Q: The target is a JAB domain-containing protein from Clostridium.

Target sequence: MTYKYIKPFYVNFDKEILVAITLDSKNYVTSISIVSIGTINTLHTTPVEVFKTAIITNSISILLVHNHPSGDPTPSKTDIEETLRFVESGELLGIKLLDHIILGDNTFFSFKKNNII

Starting minibinder: MRRRVRIRFRFRGEEYVLTARMERFDGRVHFFFERDERNLTVRRRLRLITDDGDEEIFRELRRFVRKVVELSRRLR

The predicted pose of the binder on its target:
Amino acid sequence: MTYKYIKPFYVNFDKEILVAITLDSKNYVTSISIVSIGTINTLHTTPVEVFKTAIITNSISILLVHNHPSGDPTPSKTDIEETLRFVESGELLGIKLLDHIILGDNTFFSFKKNNII
Amino acid sequence: MRRRVRIRFRFRGEEYVLTARMERFDGRVHFFFERDERNLTVRRRLRLITDDGDEEIFRELRRFVRKVVELSRRLR
């Protein structure tokens, strides 16, 4: 009966958090960056902030992950537009955006699986 | 300020511990992982394969992101 008690270490994900995960040529993770915390309409997230640590760590690819506090992982129009811009930026830099994953409540949306990228 | 942090998570029934150097710059928090032959757990656990996109990968990513954010808030 020891697991009957829930000890709340609340990490409160009531805000959108965008994370960039950088990978080397063997697909090992080299860095994780908390790129943005705030509302979903973050047209203020620039390619520099997304790709900076990939350049620093000499990584060849990145994975983007962010959450929707609503629990619905469906991408907004802004999510799609920003992601496509990051794809283009990655192609110019030689640092591929492998996927963008939006986390919901026990669900997720993958841009790659849905053929958006 | 630089700190070494340990991130504990579970993948496919095994518990893994990753060592990272936490750095703050540009108003953001970054975790840099050591590439060390002696730390084979890092290599094994963090080979992210997105081509499958299955539920296991999703759970691992959610767990990972949650832990990273928690650490960044605690170590301000």
């Amino acid at each position: 009966m020891t697991y009957k008690y829930i000890k709340p270490f609340y990490v409160n994900f009531d805000k959108e958090i965008l994370v960039a995960i950088t990978l080397d040529s063997k697909n090992y993770v080299t860095s994780i960056s908390i790129v943005s915390i705030g509302t979903i309409n973050t047209l203020h997230t620039t390619p520099v902030e997304v790709f900076k640590t990939a350049i620093i760590t000499n990584s060849i690819s990145i994975l983007l992950v962010h959450n929707h506090p609503s629990g619905d992982p469906t991408p907004s129009k802004t999510d799609i537009e920003e992601t496509l811009r990051f794809v283009e930026s990655g192609e110019l830099l030689g640092i591929k955006l492998l996927d963008h994953i939006i986390l919901g409540d026990n669900t997720f949306f993958s841009f790659k699986k849905n053929n958006i990228i | 300020m630089r700190r070494r942090v340990r991130i504990r998570f579970r993948f496919r029934g095994e518990e893994y511990v990753l060592t990272a150097r936490m750095e703050r710059f540009d108003g953001r928090v970054h975790f840099f992982f050591e590439r060390d032959e002696r730390n084979l757990t890092v290599r094994r656990r963090l080979r992210l394969i997105t081509d499958d996109g299955d539920e296991e990968i999703f759970r691992e990513l959610r767990r990972f992101v949650r832990k990273v954010v928690e650490l960044s808030r605690r170590l301000r």

A: All structures and binding effects here are computed predictions, not experimental measurements.

Q: Round one makes p.Phe33His + p.Glu70Asp in the binder. Phe33 lies against target residues Val29 through Ile32, while Glu70 grazes target Phe9 and Val11. What happens?

A: Predicted binding is about unchanged, so the starting design stays. His33 keeps the backbone hydrogen bond and contact with target Thr30 alone, suggesting the phenyl ring is dispensable.

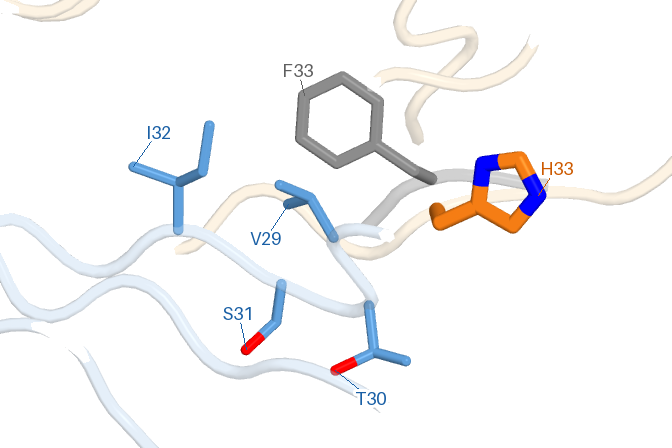
Binder p.Phe33His beside target Val29 through Ile32, with the old side chain gray, the new orange and target residues blue. Here and below, any dashes link polar atoms that lie close in one sampled model; some don't hold up in repeat predictions, and the text doesn't count them.

Q: What about p.Phe32His + p.Arg44Gln? Strand residue Phe32 rests on target Ser31, Thr53 and Thr57; loop residue Arg44 has no lasting contact.

A: Predicted binding is much weaker, and the binder cannot be placed reliably. Polar histidine may cover the threonine methyl groups poorly, though neither change is isolated.

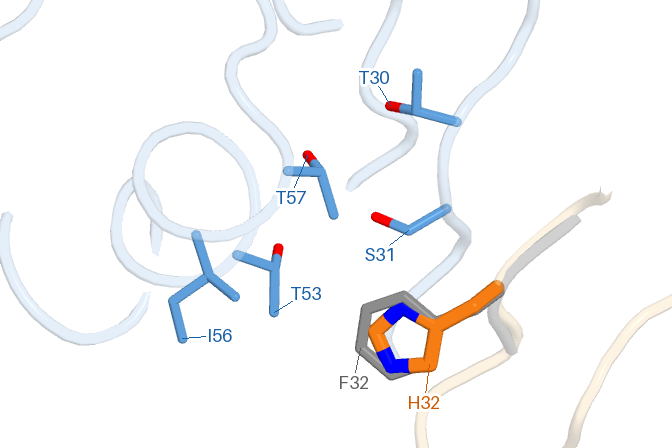
Binder p.Phe32His near target Ser31, Thr53 and Thr57.

Q: And p.Phe33Ile alone, replacing that ring beside target Val29 through Ile32?

A: This is computed to be favorable and becomes the best design so far. Ile33 touches target Val29 and Thr30 and keeps the backbone bond. Its beta-branched side chain probably suits the strand.

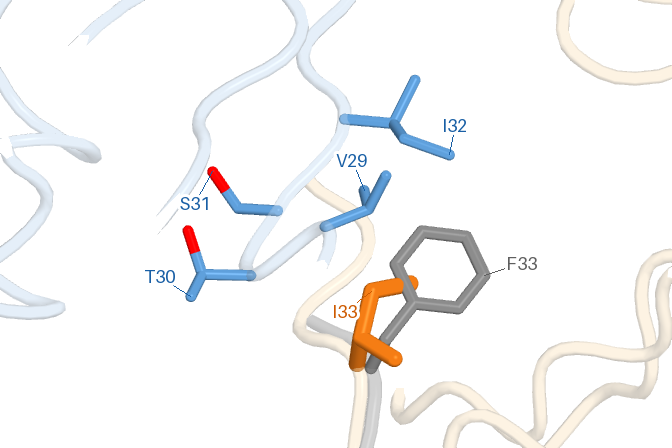
Binder p.Phe33Ile beside target Val29 through Ile32.

Q: Next is p.Ile33Leu + p.Val42Tyr + p.Val65Tyr. Ile33 meets target Val29 and Thr30, loop residue Val42 has no steady partner, and helical Val65 touches the target's Phe13 and Val65.

A: The result is a predicted loss. Tyr65 reaches further, hydrogen-bonding to target Asn67 and the Ile17 backbone, and Leu33 adds contacts, but binder Val68 leaves target Ile34. The bulky tyrosine may displace the helix.

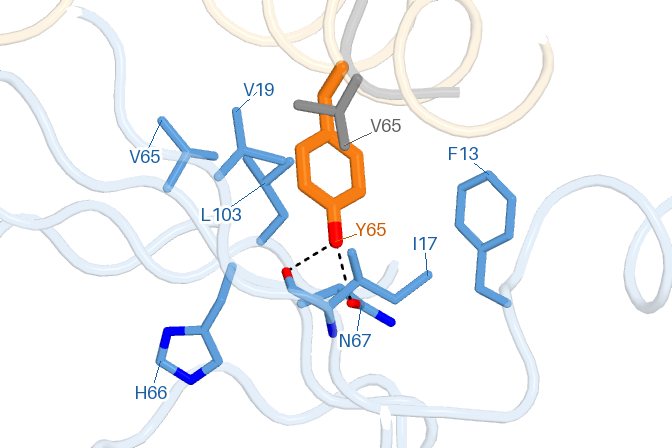
Binder p.Val65Tyr among target Phe13, Ile17, Val65 and Asn67.

Q: How does p.Phe31Ser + p.Asp36Gln + p.Phe58Val fare? Strand residue Phe31 pairs with target Ile32, loop residue Asp36 brushes target Tyr28, and helical Phe58 covers target Leu103 and Asn106 through Phe108.

A: It is predicted to bind much more weakly, with no dependable arrangement. Removing two aromatic rings plausibly strips hydrophobic support from both strand and helix.

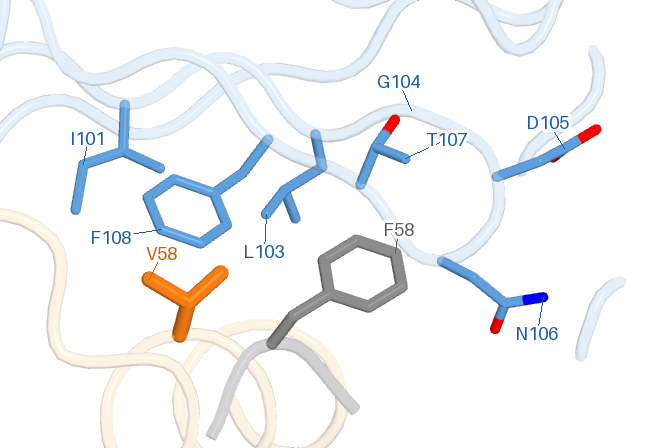
Binder p.Phe58Val near target Leu103 and Phe108.

Q: Round six is p.Val29Ile + p.Asp36Glu + p.Arg43Lys. Binder Val29 pairs backbones with target Ile34; loop residues Asp36 and Arg43 skim target Tyr28 and Leu23, respectively.

A: Predicted binding is weaker. The pairing survives, but the faint loop contacts vanish and binder Val68 loses target Ile34 as helix contacts rearrange. No single cause stands out.

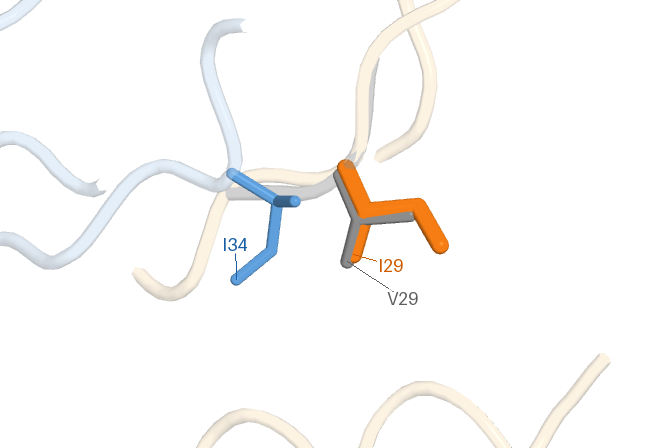
Binder p.Val29Ile beside target Ile34.

Q: What of p.Ile33Trp + p.Leu46Ser? Ile33 sits on target Val29 and Thr30, and loop residue Leu46 on target Leu63.

A: The predicted loss is large, and the binder's placement is uncertain. Tryptophan may crowd the paired strands, while serine gives up a hydrophobic side chain.

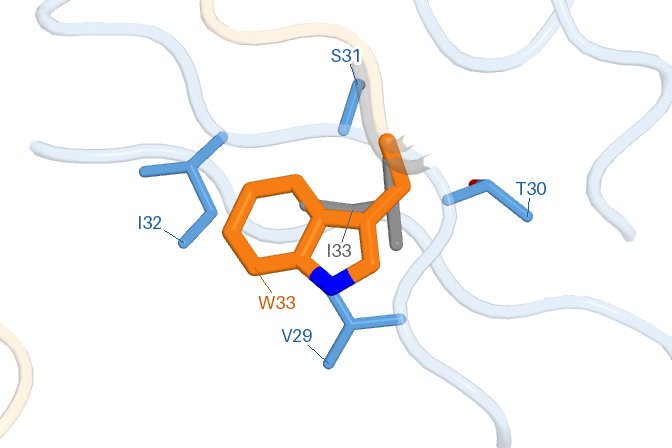
Binder p.Ile33Trp beside target Val29 through Ile32.

Q: And p.Asp26Tyr + p.Arg43Lys? Loop residue Asp26 forms a salt bridge with target Lys52 but lies near target Glu49. Arg43 grazes target Leu23.

A: This is predicted to bind more tightly, and both changes join Ile33. Neither new residue holds a steady contact. Relieving repulsion from target Glu49 may outweigh the lost salt bridge, though that change is not isolated.

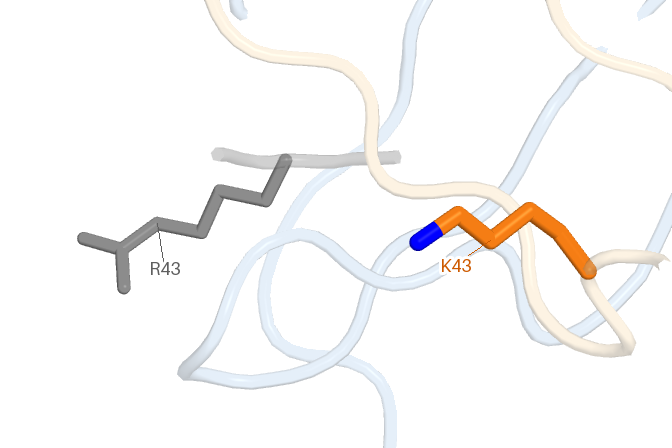
Binder p.Arg43Lys, with the old binder laid onto the new pose and no target residue close enough to draw.

Q: Round nine brings p.Asp51Glu + p.Arg66Lys. Loop residue Asp51 has no stable partner; helical Arg66 touches target Phe9.

A: The pair is computed to be strongly unfavorable. Lys66 meets target Phe9, Tyr10 and Phe13, while binder Ile33 loses a contact with target Ile32. These shifts hardly explain the size of the loss.

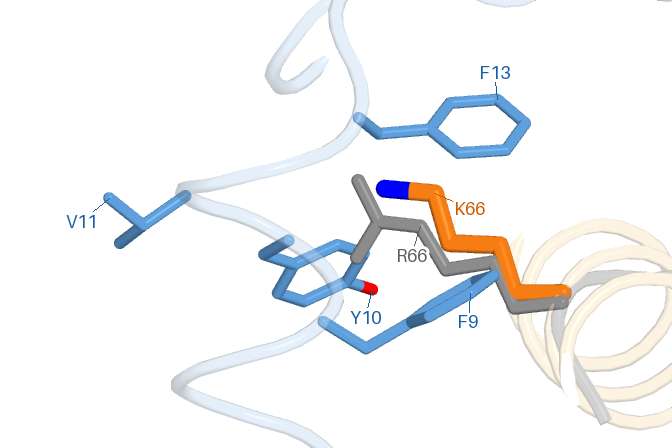
Binder p.Arg66Lys near target Phe9, Tyr10 and Phe13.

Q: What does p.Leu61Val do? This helix residue nestles against target Leu63 and Val65.

A: Predicted binding is far weaker. Val61 scarcely reaches either partner, and binder Phe31 and Ile33 lose their packing against target Ile32. This hydrophobic patch seems to need leucine's reach.

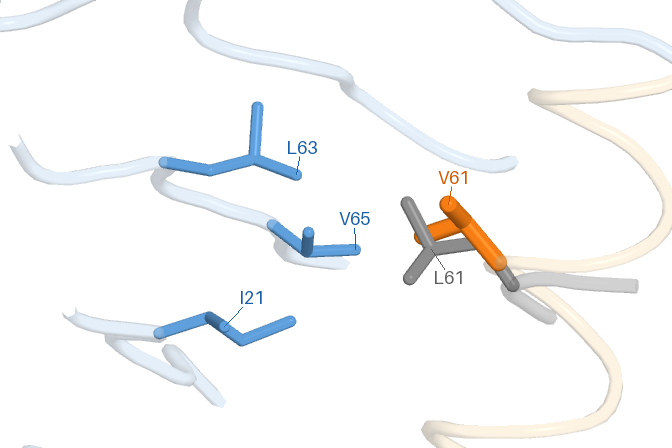
Binder p.Leu61Val facing target Ile21, Leu63 and Val65.

Q: And p.Arg6Glu + p.Val69Ile? Arg6, on the first strand, lacks a lasting contact; helical Val69 meets target Ile17 and Ile34.

A: There is a large predicted loss. Ile69 keeps target Ile17 but trades Ile34 for Asn12 and Phe13. The extra bulk may fit poorly, or the charge reversal may disturb the binder itself.

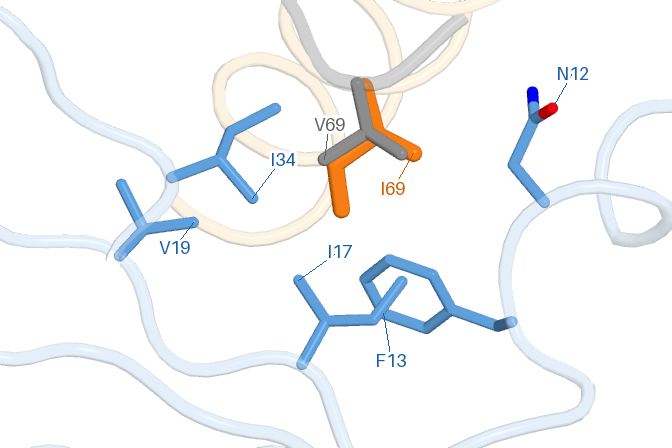
Binder p.Val69Ile among target Asn12, Phe13, Ile17 and Ile34.

Q: Next comes p.Arg28Ile + p.Leu46Ile + p.Arg73Glu. Strand residue Arg28 bonds to the target's Val35 backbone and forms a salt bridge with its Glu49. Leu46 pairs with target Val29, and helical Arg73 brushes target Val11 and Ile17.

A: This is predicted to bind far more weakly. Ile46 keeps its pairing and Glu73 has no steady partner. Ile28 still touches target Val35 and Glu49 but cannot make either polar interaction, a likely cost.

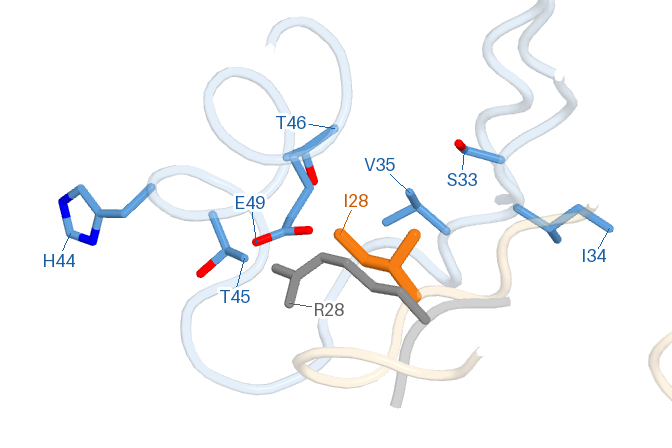
Binder p.Arg28Ile near target Val35, Thr45 and Glu49.

Q: What about p.Phe64Gln, where the helix leans on target Ile32?

A: It is computed to be highly unfavorable, leaving no trustworthy bound structure. Polar glutamine probably cannot replace the ring against that hydrophobic side chain.

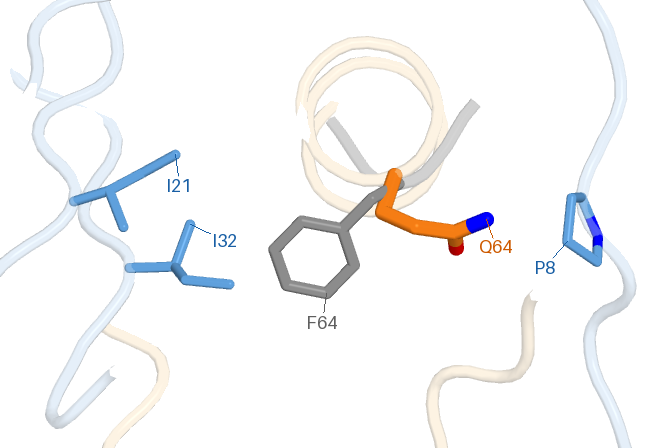
Binder p.Phe64Gln near target Pro8, Ile21 and Ile32.

Q: Round fourteen is p.Leu40Glu + p.Phe58Tyr + p.Arg62Lys. Loop residue Leu40 has no regular contact, and Phe58 touches target Phe108. Helical Arg62 meets target Leu103 and bonds to the Gly104 backbone.

A: Predicted binding is stronger, so all three carry forward. Tyr58 spans target Ile101, Phe108 and Lys113. Lys62 keeps the old contacts and adds a hydrogen bond to the target's Asp105 backbone, while Glu40 stays unengaged. The helix may sit more snugly, but no single change can be credited.

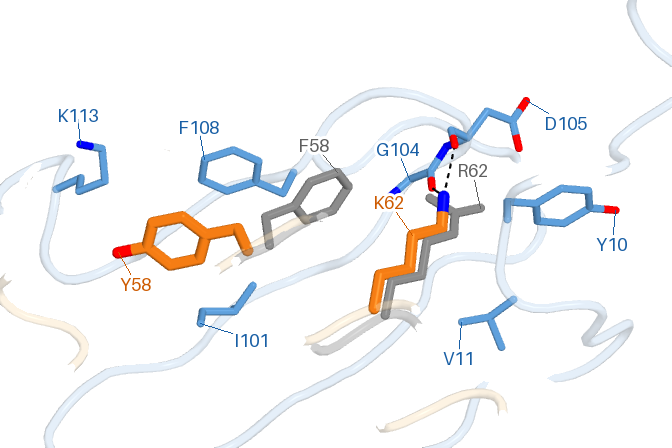
Binder p.Phe58Tyr + p.Arg62Lys near target Ile101, Gly104, Asp105, Phe108 and Lys113.

Q: And p.Phe31Asn + p.Ile33Ala + p.Arg47Glu? Phe31 and Ile33 pair with target Ile32 and Thr30. Loop residue Arg47 bonds to the target's Lys26 backbone and lies along its Asn27 and Tyr28.

A: Predicted binding is much weaker, with no clear docking position. Asparagine and alanine favor strands less and bury less surface, and glutamate cannot donate arginine's hydrogen bond; any of these could contribute.

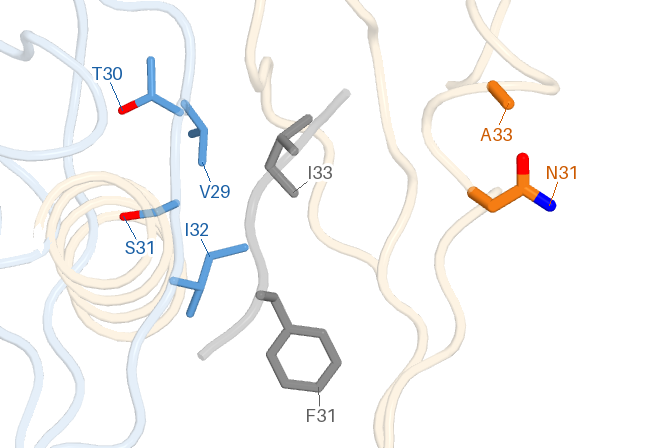
Binder p.Phe31Asn + p.Ile33Ala, laid onto the earlier design's pose beside target Val29 through Ile32.

Q: How about p.Arg28Ile + p.Lys43Arg + p.Arg66Lys? Arg28 holds target Val35 and Glu49, Lys43 has no steady partner, and Arg66 now touches target Tyr10 and Val11.

A: The combination is computed to be unfavorable. Lys66 moves to target Phe13, and Ile28 lacks arginine's polar bonds. A new salt bridge from binder Glu55 to target Lys113 apparently does not compensate.

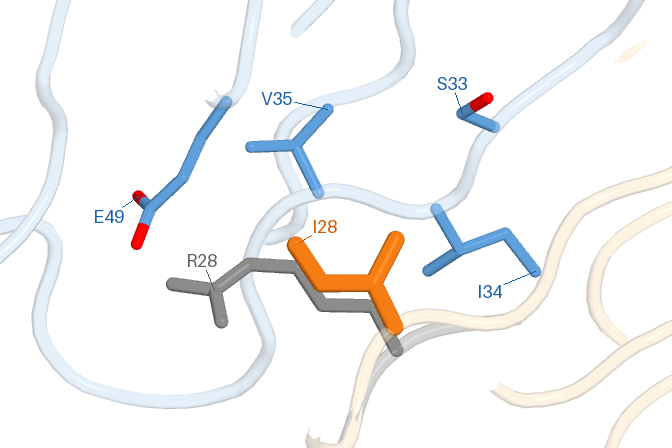
Binder p.Arg28Ile beside target Val35 and Glu49.

Q: And p.Arg28Ile + p.Val42Leu, changing that same partner of target Val35 and Glu49 along with an unengaged loop residue?

A: The predicted loss is large. Leu42 finds no lasting contact, and Ile28 again keeps only packing. Every variant with Ile28 fares worse, which implicates the missing polar bonds, although the change never appears alone.

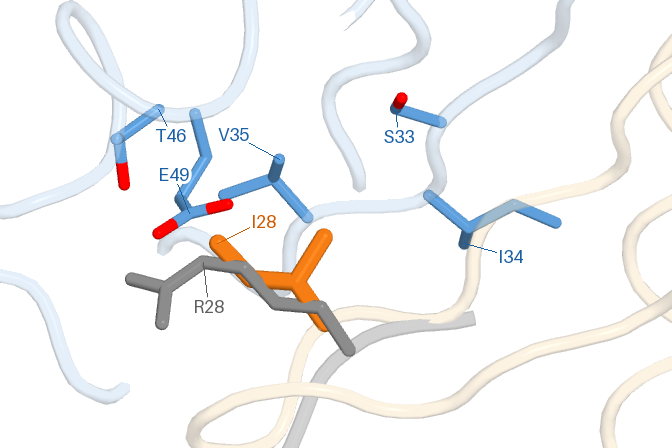
Binder p.Arg28Ile near target Val35, Thr46 and Glu49.

Q: What about p.Lys67Asp + p.Glu70Ala? Neither helix residue consistently touches the target.

A: Predicted binding is weaker, although Ala70 now meets target Phe9. The contacts do not explain this; aspartate may destabilize the helix.

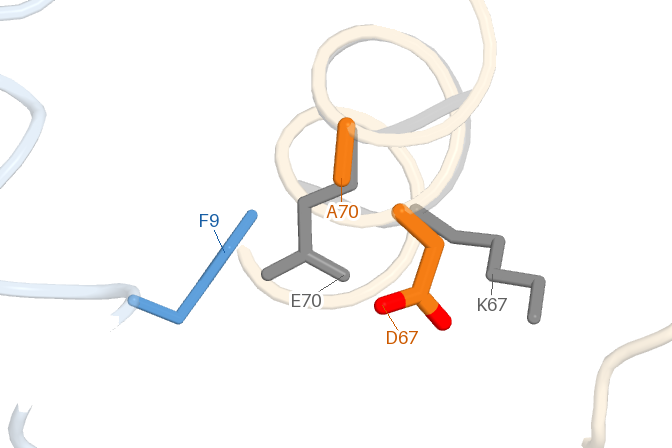
Binder p.Lys67Asp + p.Glu70Ala with target Phe9.

Q: Which design is best overall?

A: The one from round fourteen, carrying p.Asp26Tyr + p.Phe33Ile + p.Leu40Glu + p.Arg43Lys + p.Phe58Tyr + p.Arg62Lys. It is predicted to bind far more tightly than the start, with a confidently modelled interface.

Its sequence: MRRRVRIRFRFRGEEYVLTARMERFYGRVHFFIERDERNETVKRRLRLITDDGDEEIYRELKRFVRKVVELSRRLR

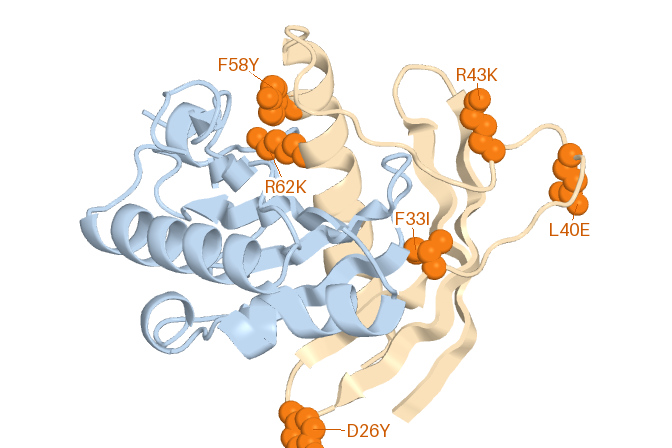
The final complex, with the target pale blue, the binder pale orange and side chains differing from the start as orange spheres.

Q: What does this target want from a binder?

A: The predictions favor a strand whose residues 29, 31 and 33 pair backbones with target Ile34, Ile32 and Thr30. It carries branched Ile33, aromatic Phe32 over target Thr53 and Thr57, and positive Arg28 beside target Glu49. The binder's Leu46 and Leu48 add backbone pairing with target Val29 and Asn27.

On the binder's helix, they favor hydrophobic side chains of matching size: Leu61 reaching target Leu63 and Val65, Phe64 against target Ile32, and probably compact valines at 65 and 69. Tyr58 and Lys62, gained together, appear to suit the surface around target Phe108 and Asp105.

They disfavor shortening binder Leu61 or making Phe64 polar. Combined changes also caution against removing Arg28, placing an acid near target Glu49, stripping the strand's hydrophobic side chains, or adding bulk at binder positions 65 and 69, even when that creates new contacts.